User: What surface does this minibinder cover on its target, a FimD/PapC C-terminal domain-containing protein from Escherichia coli?

Target sequence: VNVGNKAIITLIQKNGEPVQFGSVVTLDSENSINSSIVADQGQVYMSGLPEEDTLIAQWGEEASQKCKTNYKLQNKTAKFSELTLQCQ

Starting binder: QYTEEQRLLLFIFRQVYRMLERLLAESGDSEEFSEKDKKLLKILFRTLVNFLEEFSDEFPTLRKELRGFLKKDDYSKKDFEYFLRLFARFLLQ

Structure prediction before any mutation:
Amino acid sequence: VNVGNKAIITLIQKNGEPVQFGSVVTLDSENSINSSIVADQGQVYMSGLPEEDTLIAQWGEEASQKCKTNYKLQNKTAKFSELTLQCQ
Amino acid sequence: QYTEEQRLLLFIFRQVYRMLERLLAESGDSEEFSEKDKKLLKILFRTLVNFLEEFSDEFPTLRKELRGFLKKDDYSKKDFEYFLRLFARFLLQ
């Protein structure tokens, strides 16, 4: 079920490069149907986010074409959060 | 000057516009998108519709058109080219 939190998240890979344009981002939680697509510079908009979870970004089927990152939202008064996370 | 809501809206419109533009350019001469590209577009449109339903009724025409697309199982390139022009109009406001 959607909890209503929204964020623009910048995903940077371990090598310092942004996660590539067109990657699909999903939540690790079992009940999530939330997904989104990475735009320029590793930026993705997500909605319906719980306050914390794990994001999975995927640009292919191989293990090397996926990465994960944990997030935790702190500011509950803003309309949306802006985060930069290292995706490993 | 933009509110937080307007900044998010502009970001999402830009994201949608860039994705559509790239997918149309990459599909070449085919009249239909690949199944992979159709899945990506469906995710993108669902994200935009959910955003528009949660924030504002400022774009009722766009919201109606996107809901129509979400009901379809088959999308032509003409359908997406129409929405690219529609998105461009909103981005220029």

Expert: Two binder helices cover a patch of strands and loops. The target offers I8, F21, I37, Y45 and F80 for hydrophobic packing, alongside the charged K6, D40, K79 and E82. All structures and effects on binding here are computed, not measured, and may be mistaken.

User: With the starting design as the baseline, what do I12V and E54K do?

Expert: Binder I12, in the first helix, rests against target Y45, and E54, in the second, forms a salt bridge with target K6. Predicted affinity decreases sharply. The mutant has no reliable placement, possibly because lysine brings a positive charge up to K6, though this pair cannot separate the two mutations.

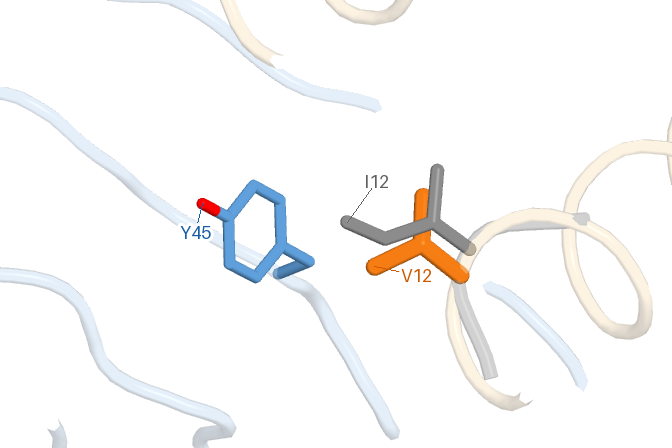
I12V beside target Y45, with the old side chain gray, the new one orange and target residues blue. In every panel, a dashed line is a polar contact in that particular model; only those that persist from model to model count as bonds in the text.

User: What about R7Q with R18D?

Expert: These first-helix arginines pair with target E82 and D40, respectively. The mutant is predicted to bind worse, and its position is uncertain. Both acids probably lose their partners, and the new aspartate may repel D40.

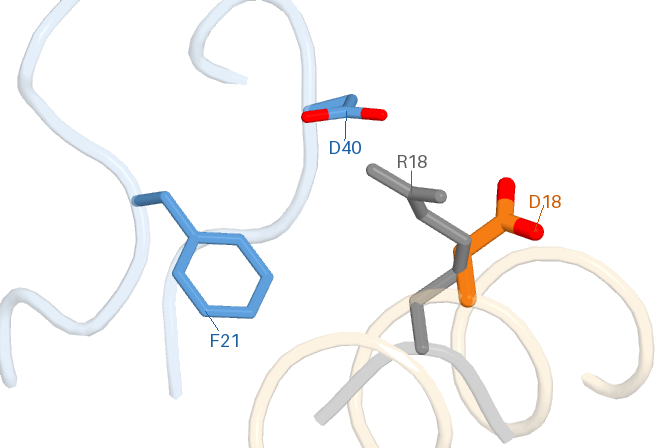
R18D with target F21 and D40.

User: And E4K with R7L?

Expert: Binder E4 touches target A78 and K79 and hydrogen-bonds to the K79 backbone, while R7 pairs with target E82. By the model, this mutant is far less likely to bind. No dependable arrangement emerges, but lysine could repel K79, and leucine cannot form a salt bridge.

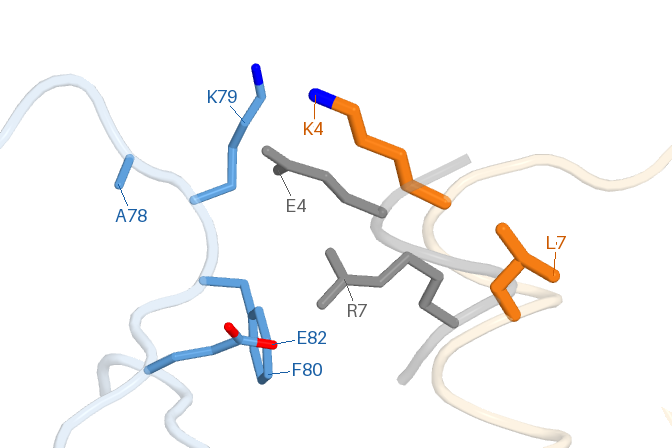
E4K and R7L with target A78, K79, F80 and E82.

User: How does R22W with E31P fare?

Expert: Binder R22, in the first helix, lies against target F21; E31 sits in a loop without lasting target contact. Predicted affinity is essentially unchanged, so the baseline stays. Tryptophan reaches target G22 as well as F21, while proline stays off the interface. The extra contact brings no evident gain in this pairing.

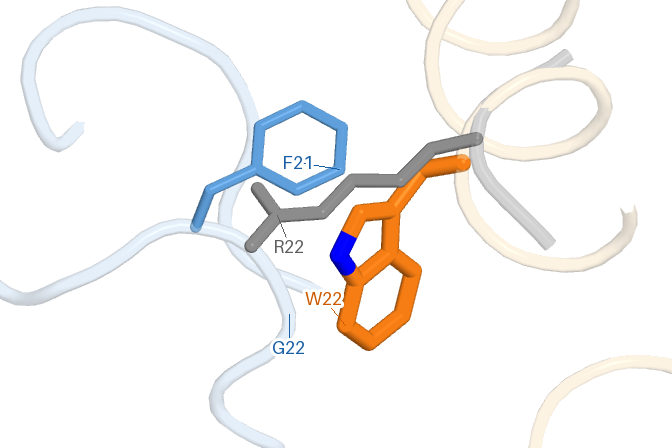
R22W with target F21 and G22.

User: What happens with E4G and F11N?

Expert: Binder E4 meets the target loop at A78 and K79, and F11, further along the first helix, covers target I8 and Q43. The pair is predicted to diminish binding, leaving no trustworthy placement. Glycine may loosen the helix, and asparagine is probably a poor substitute for a broad nonpolar ring.

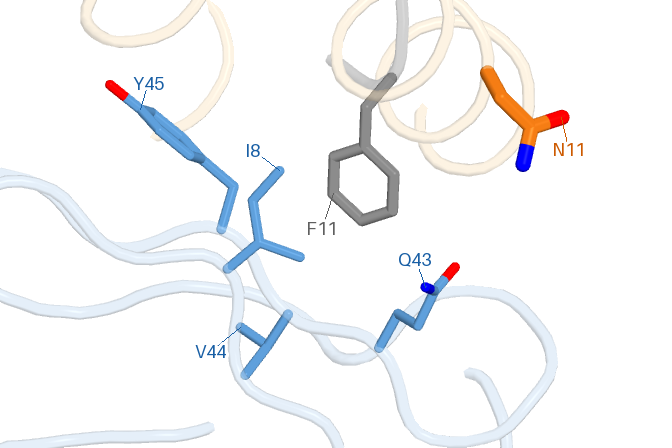
F11N with target I8, Q43, V44 and Y45.

User: Suppose F11L comes with I43N?

Expert: Binder F11 lies over target I8 and Q43, and second-helix I43 over target S36 and I37. Predicted affinity decreases. The new contacts are unresolved, though a smaller leucine and a polar asparagine could each reduce hydrophobic packing.

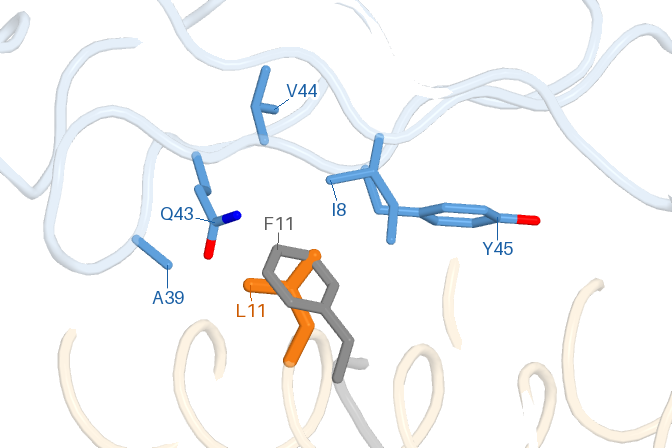
F11L with target I8, A39, Q43, V44 and Y45.

User: What of L8A and E54D?

Expert: Binder L8, in the first helix, nestles among target I8, Y45 and F80, while E54 pairs with target K6. This mutant is predicted to bind worse. Aspartate keeps the salt bridge, but alanine reaches only F80, suggesting an underfilled hydrophobic patch. Binder E4 also loses target K79, and binder F55 loses K6.

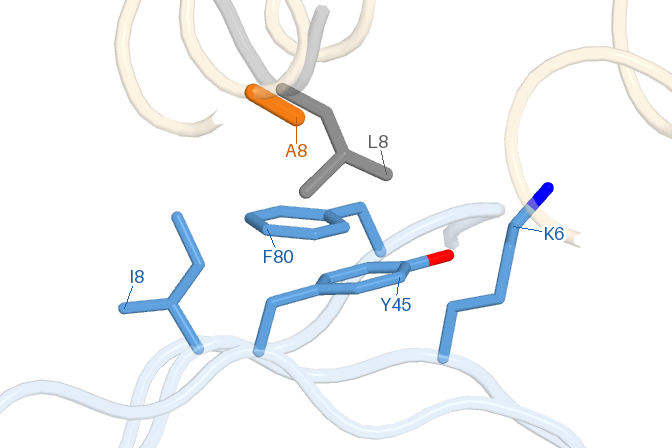
L8A with target K6, I8, Y45 and F80.

User: And L8Y with Q15H?

Expert: Binder L8 fills that same patch; Q15, on the same helix, touches target A39 and hydrogen-bonds to the target I37 backbone. Predicted affinity decreases steeply, with no convincing bound arrangement. Tyrosine may crowd the patch, and histidine may miss the hydrogen bond.

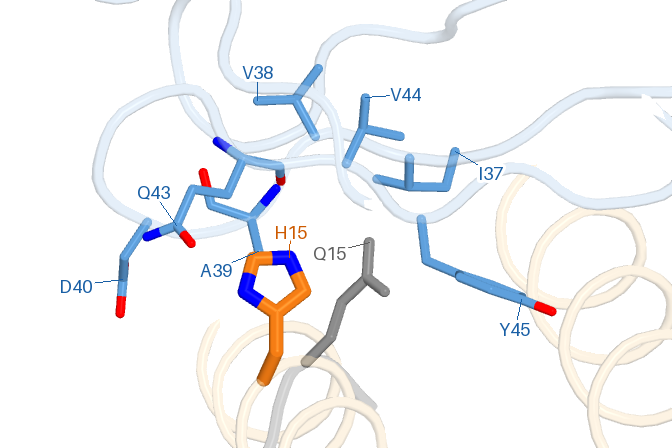
Q15H, laid onto the earlier design's pose, with target residues including I37, A39 and Y45.

User: What do E4D and I12R do?

Expert: Binder E4 contacts target A78 and K79, and I12 contacts target Y45. The model makes this mutant much less likely to bind and cannot place it reliably. Burying a long, charged arginine could be costly, and the shorter aspartate may contribute.

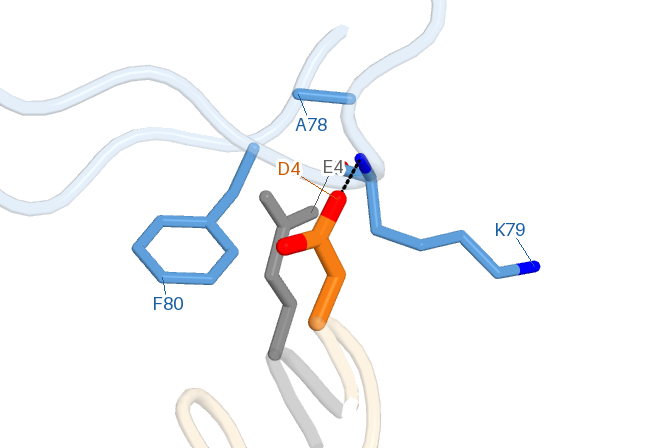
E4D with target A78, K79 and F80.

User: How about M19I with R22W?

Expert: In the first helix, M19 lies against target F21 and I37, and R22 against F21. The pair is predicted to boost binding and becomes the baseline. Isoleucine keeps both contacts, and tryptophan adds target G22. Since R22W made little difference alongside E31P, the more rigid isoleucine may be what helps, alone or together with the ring.

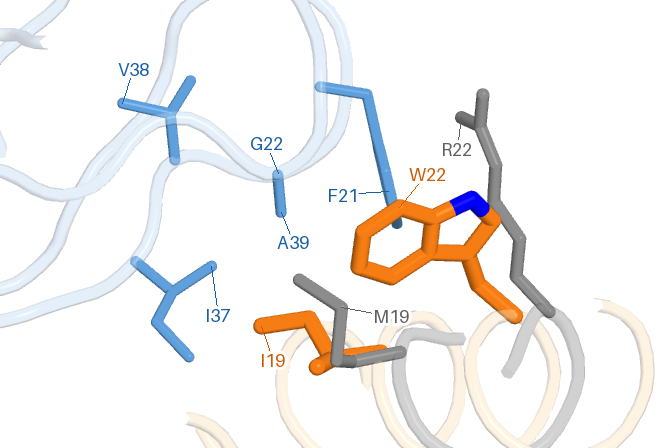
M19I and R22W with target F21, G22, I37, V38 and A39.

User: From there, what do R7E and L8M do?

Expert: Binder R7 pairs with target E82, and L8 touches target I8, Y45 and F80. Predicted affinity decreases. Glutamate holds no lasting contact, plausibly because E82 repels it, and methionine misses Y45, perhaps fitting less snugly than leucine.

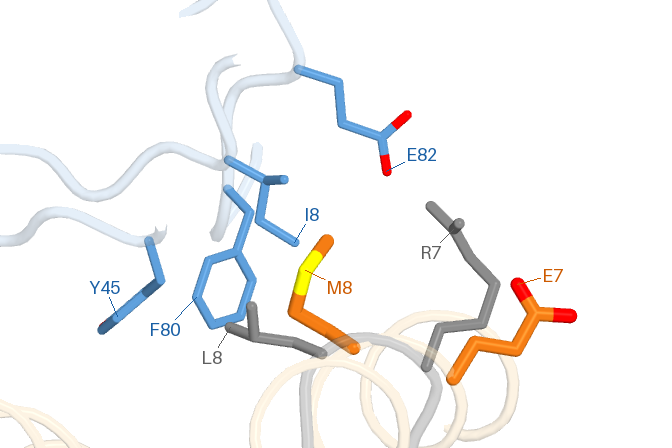
L8M and R7E with target I8, Y45, F80 and E82.

User: And W22N with N50S?

Expert: Binder W22 covers target F21 and G22, while second-helix N50 just grazes target S47. This mutant is less likely to bind, by the model. Serine still grazes S47, but asparagine retains only F21, so reduced coverage there is a plausible cause.

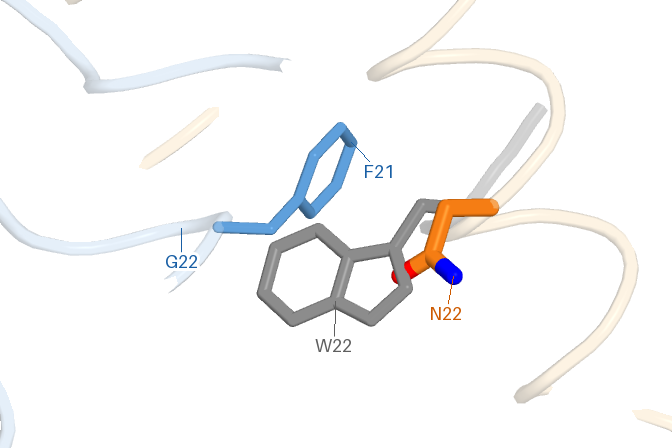
W22N with target F21 and G22.

User: What follows from E5A and I43Y?

Expert: In this baseline, first-helix E5 forms a salt bridge with target K79, and I43 spans target V24, S35, S36 and I37. The mutations are predicted to diminish binding. Alanine touches K79 without the charge pairing, tyrosine keeps only I37, and binder F51 loses target Y45. The new ring may be too bulky for the second helix to sit closely.

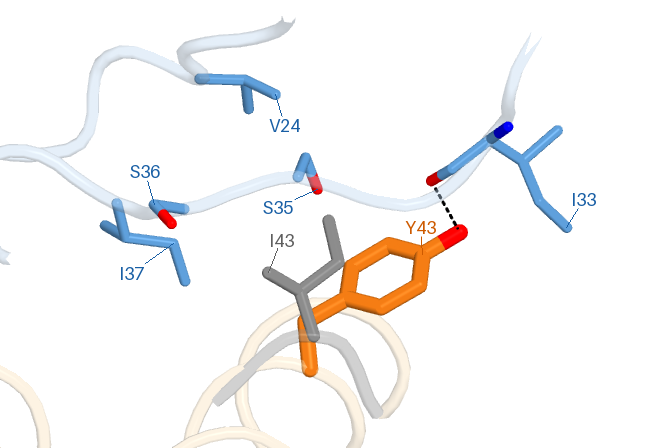
I43Y with target V24, I33, S35, S36 and I37.

User: What about L44Y and E54Q?

Expert: On the second helix, L44 only brushes target I37, and E54 pairs with target K6. The mutant is predicted to bind far worse, and its placement is unclear. Glutamine lacks the charge that suits K6, and tyrosine may not fit; either could be responsible.

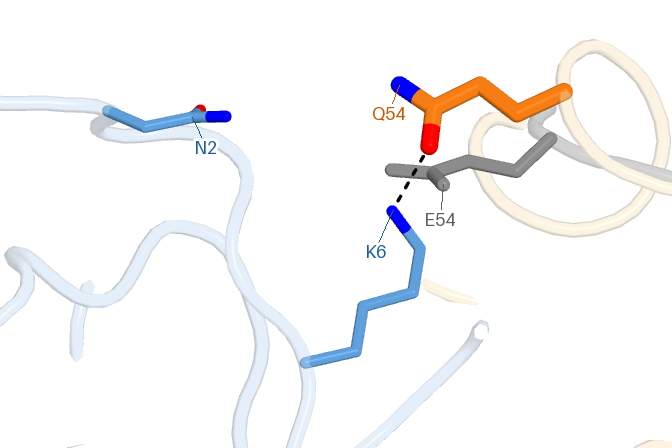
E54Q with target N2 and K6.

User: And E5R with E54Y?

Expert: These binder glutamates pair with target K79 and K6, respectively. Predicted affinity decreases greatly. Arginine finds no stable partner, tyrosine lies against target K6 and F80, and binder L8 loses target Y45. The ring's packing apparently cannot make up for the lost salt bridges.

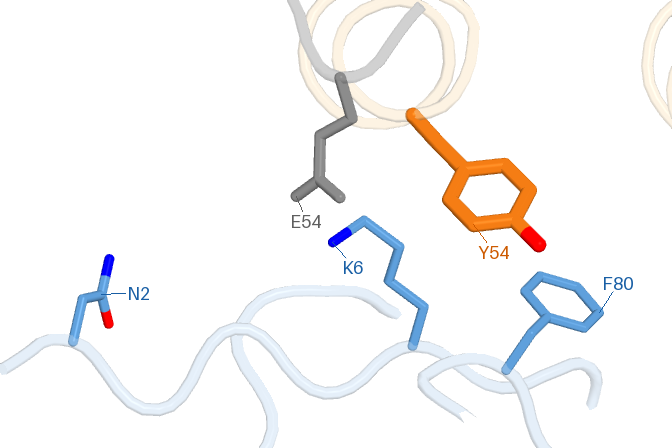
E54Y with target N2, K6 and F80.

User: What do E26K and K38Q do?

Expert: Neither first-helix E26 nor second-helix K38 consistently touches the target. The mutant is predicted to bind better, and both mutations join the baseline. The new side chains also lack lasting target contacts, so the interface does not explain the gain.

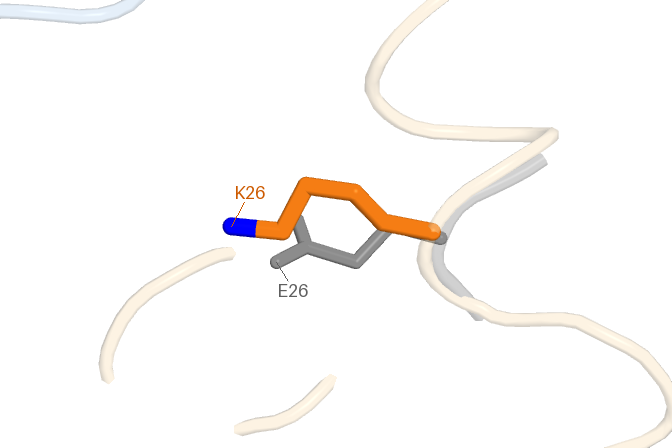
E26K, with no target residue close enough to draw.

User: How do F11T and R18Y fare?

Expert: Binder F11 covers target I8 and Q43; R18 lies against target F21 and D40, forming a salt bridge with the latter. The pair is predicted to diminish binding. Threonine hardly reaches I8, and tyrosine keeps both neighbors without the bridge. Binder T47 gains a hydrogen bond to the target S35 backbone, but E5 loses its bridge to target K79 and I19 loses target A39. Lost packing and charge pairing probably outweigh the new bond.

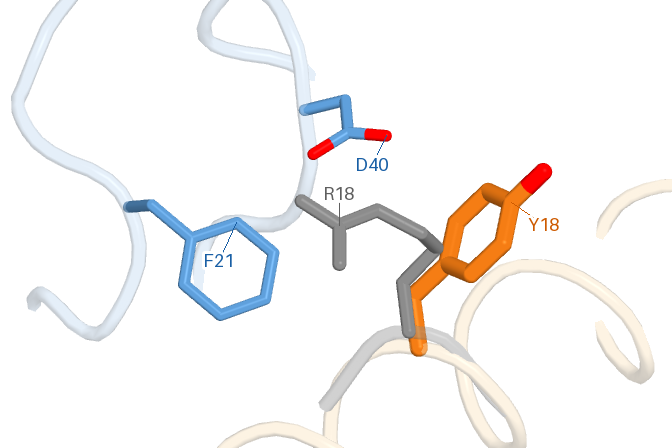
R18Y with target F21 and D40.

User: And I12V with F59Y?

Expert: Binder I12 touches target Y45, while F59 sits in a loop without consistent target contact. Predicted affinity increases, making this the baseline. Valine keeps Y45, and tyrosine stays off the interface. Binder T47 gains the hydrogen bond to the target S35 backbone, E5 loses its bridge to target K79, and R18 loses packing against target D40 while keeping that bridge. A small shift in seating might explain the gain, but neither mutation can be credited alone. Valine's acceptance here points to E54K as the likelier problem in the first mutant.

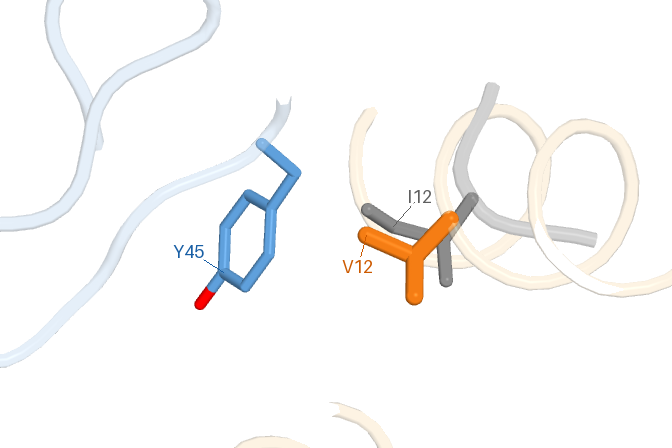
I12V with target Y45.

User: Which design is best overall?

Expert: The one carrying I12V, M19I, R22W, E26K, K38Q and F59Y. It is predicted to bind far better than the start, with a confidently modelled interface.

Final sequence: QYTEEQRLLLFVFRQVYRILEWLLAKSGDSEEFSEKDQKLLKILFRTLVNFLEEFSDEYPTLRKELRGFLKKDDYSKKDFEYFLRLFARFLLQ

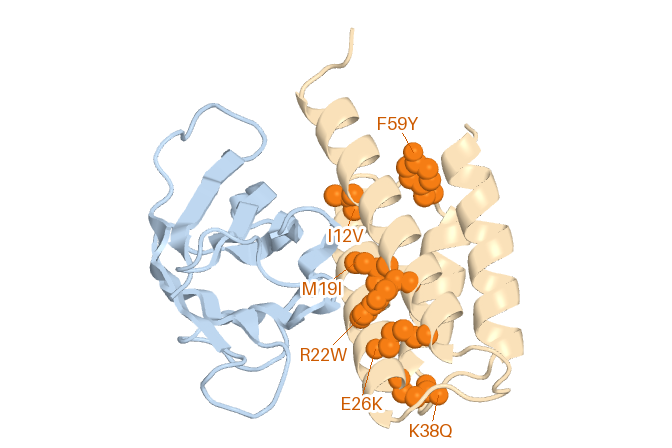
The final complex, with the target pale blue, the binder pale orange and side chains that differ from the start as orange spheres.

User: What does this target want from a binder?

Expert: The predictions favor closely fitted hydrophobic side chains: binder L8 and F11 over target I8, with L8, V12 and F51 around target Y45. They favor branched I19 and I43, along with L40, against target I37, and a broad W22 over target F21 and G22. Around that packing, they favor complementary charges: binder R7 for target E82, R18 for D40, and an acid at position 54 for K6.

Because the mutations come in pairs, individual preferences remain inferences. Still, the predictions argue against neutralizing or reversing those charges, shrinking binder positions 8 or 11, putting arginine at 12 or asparagine at 22 or 43, and crowding 8, 43 or 44 with tyrosine.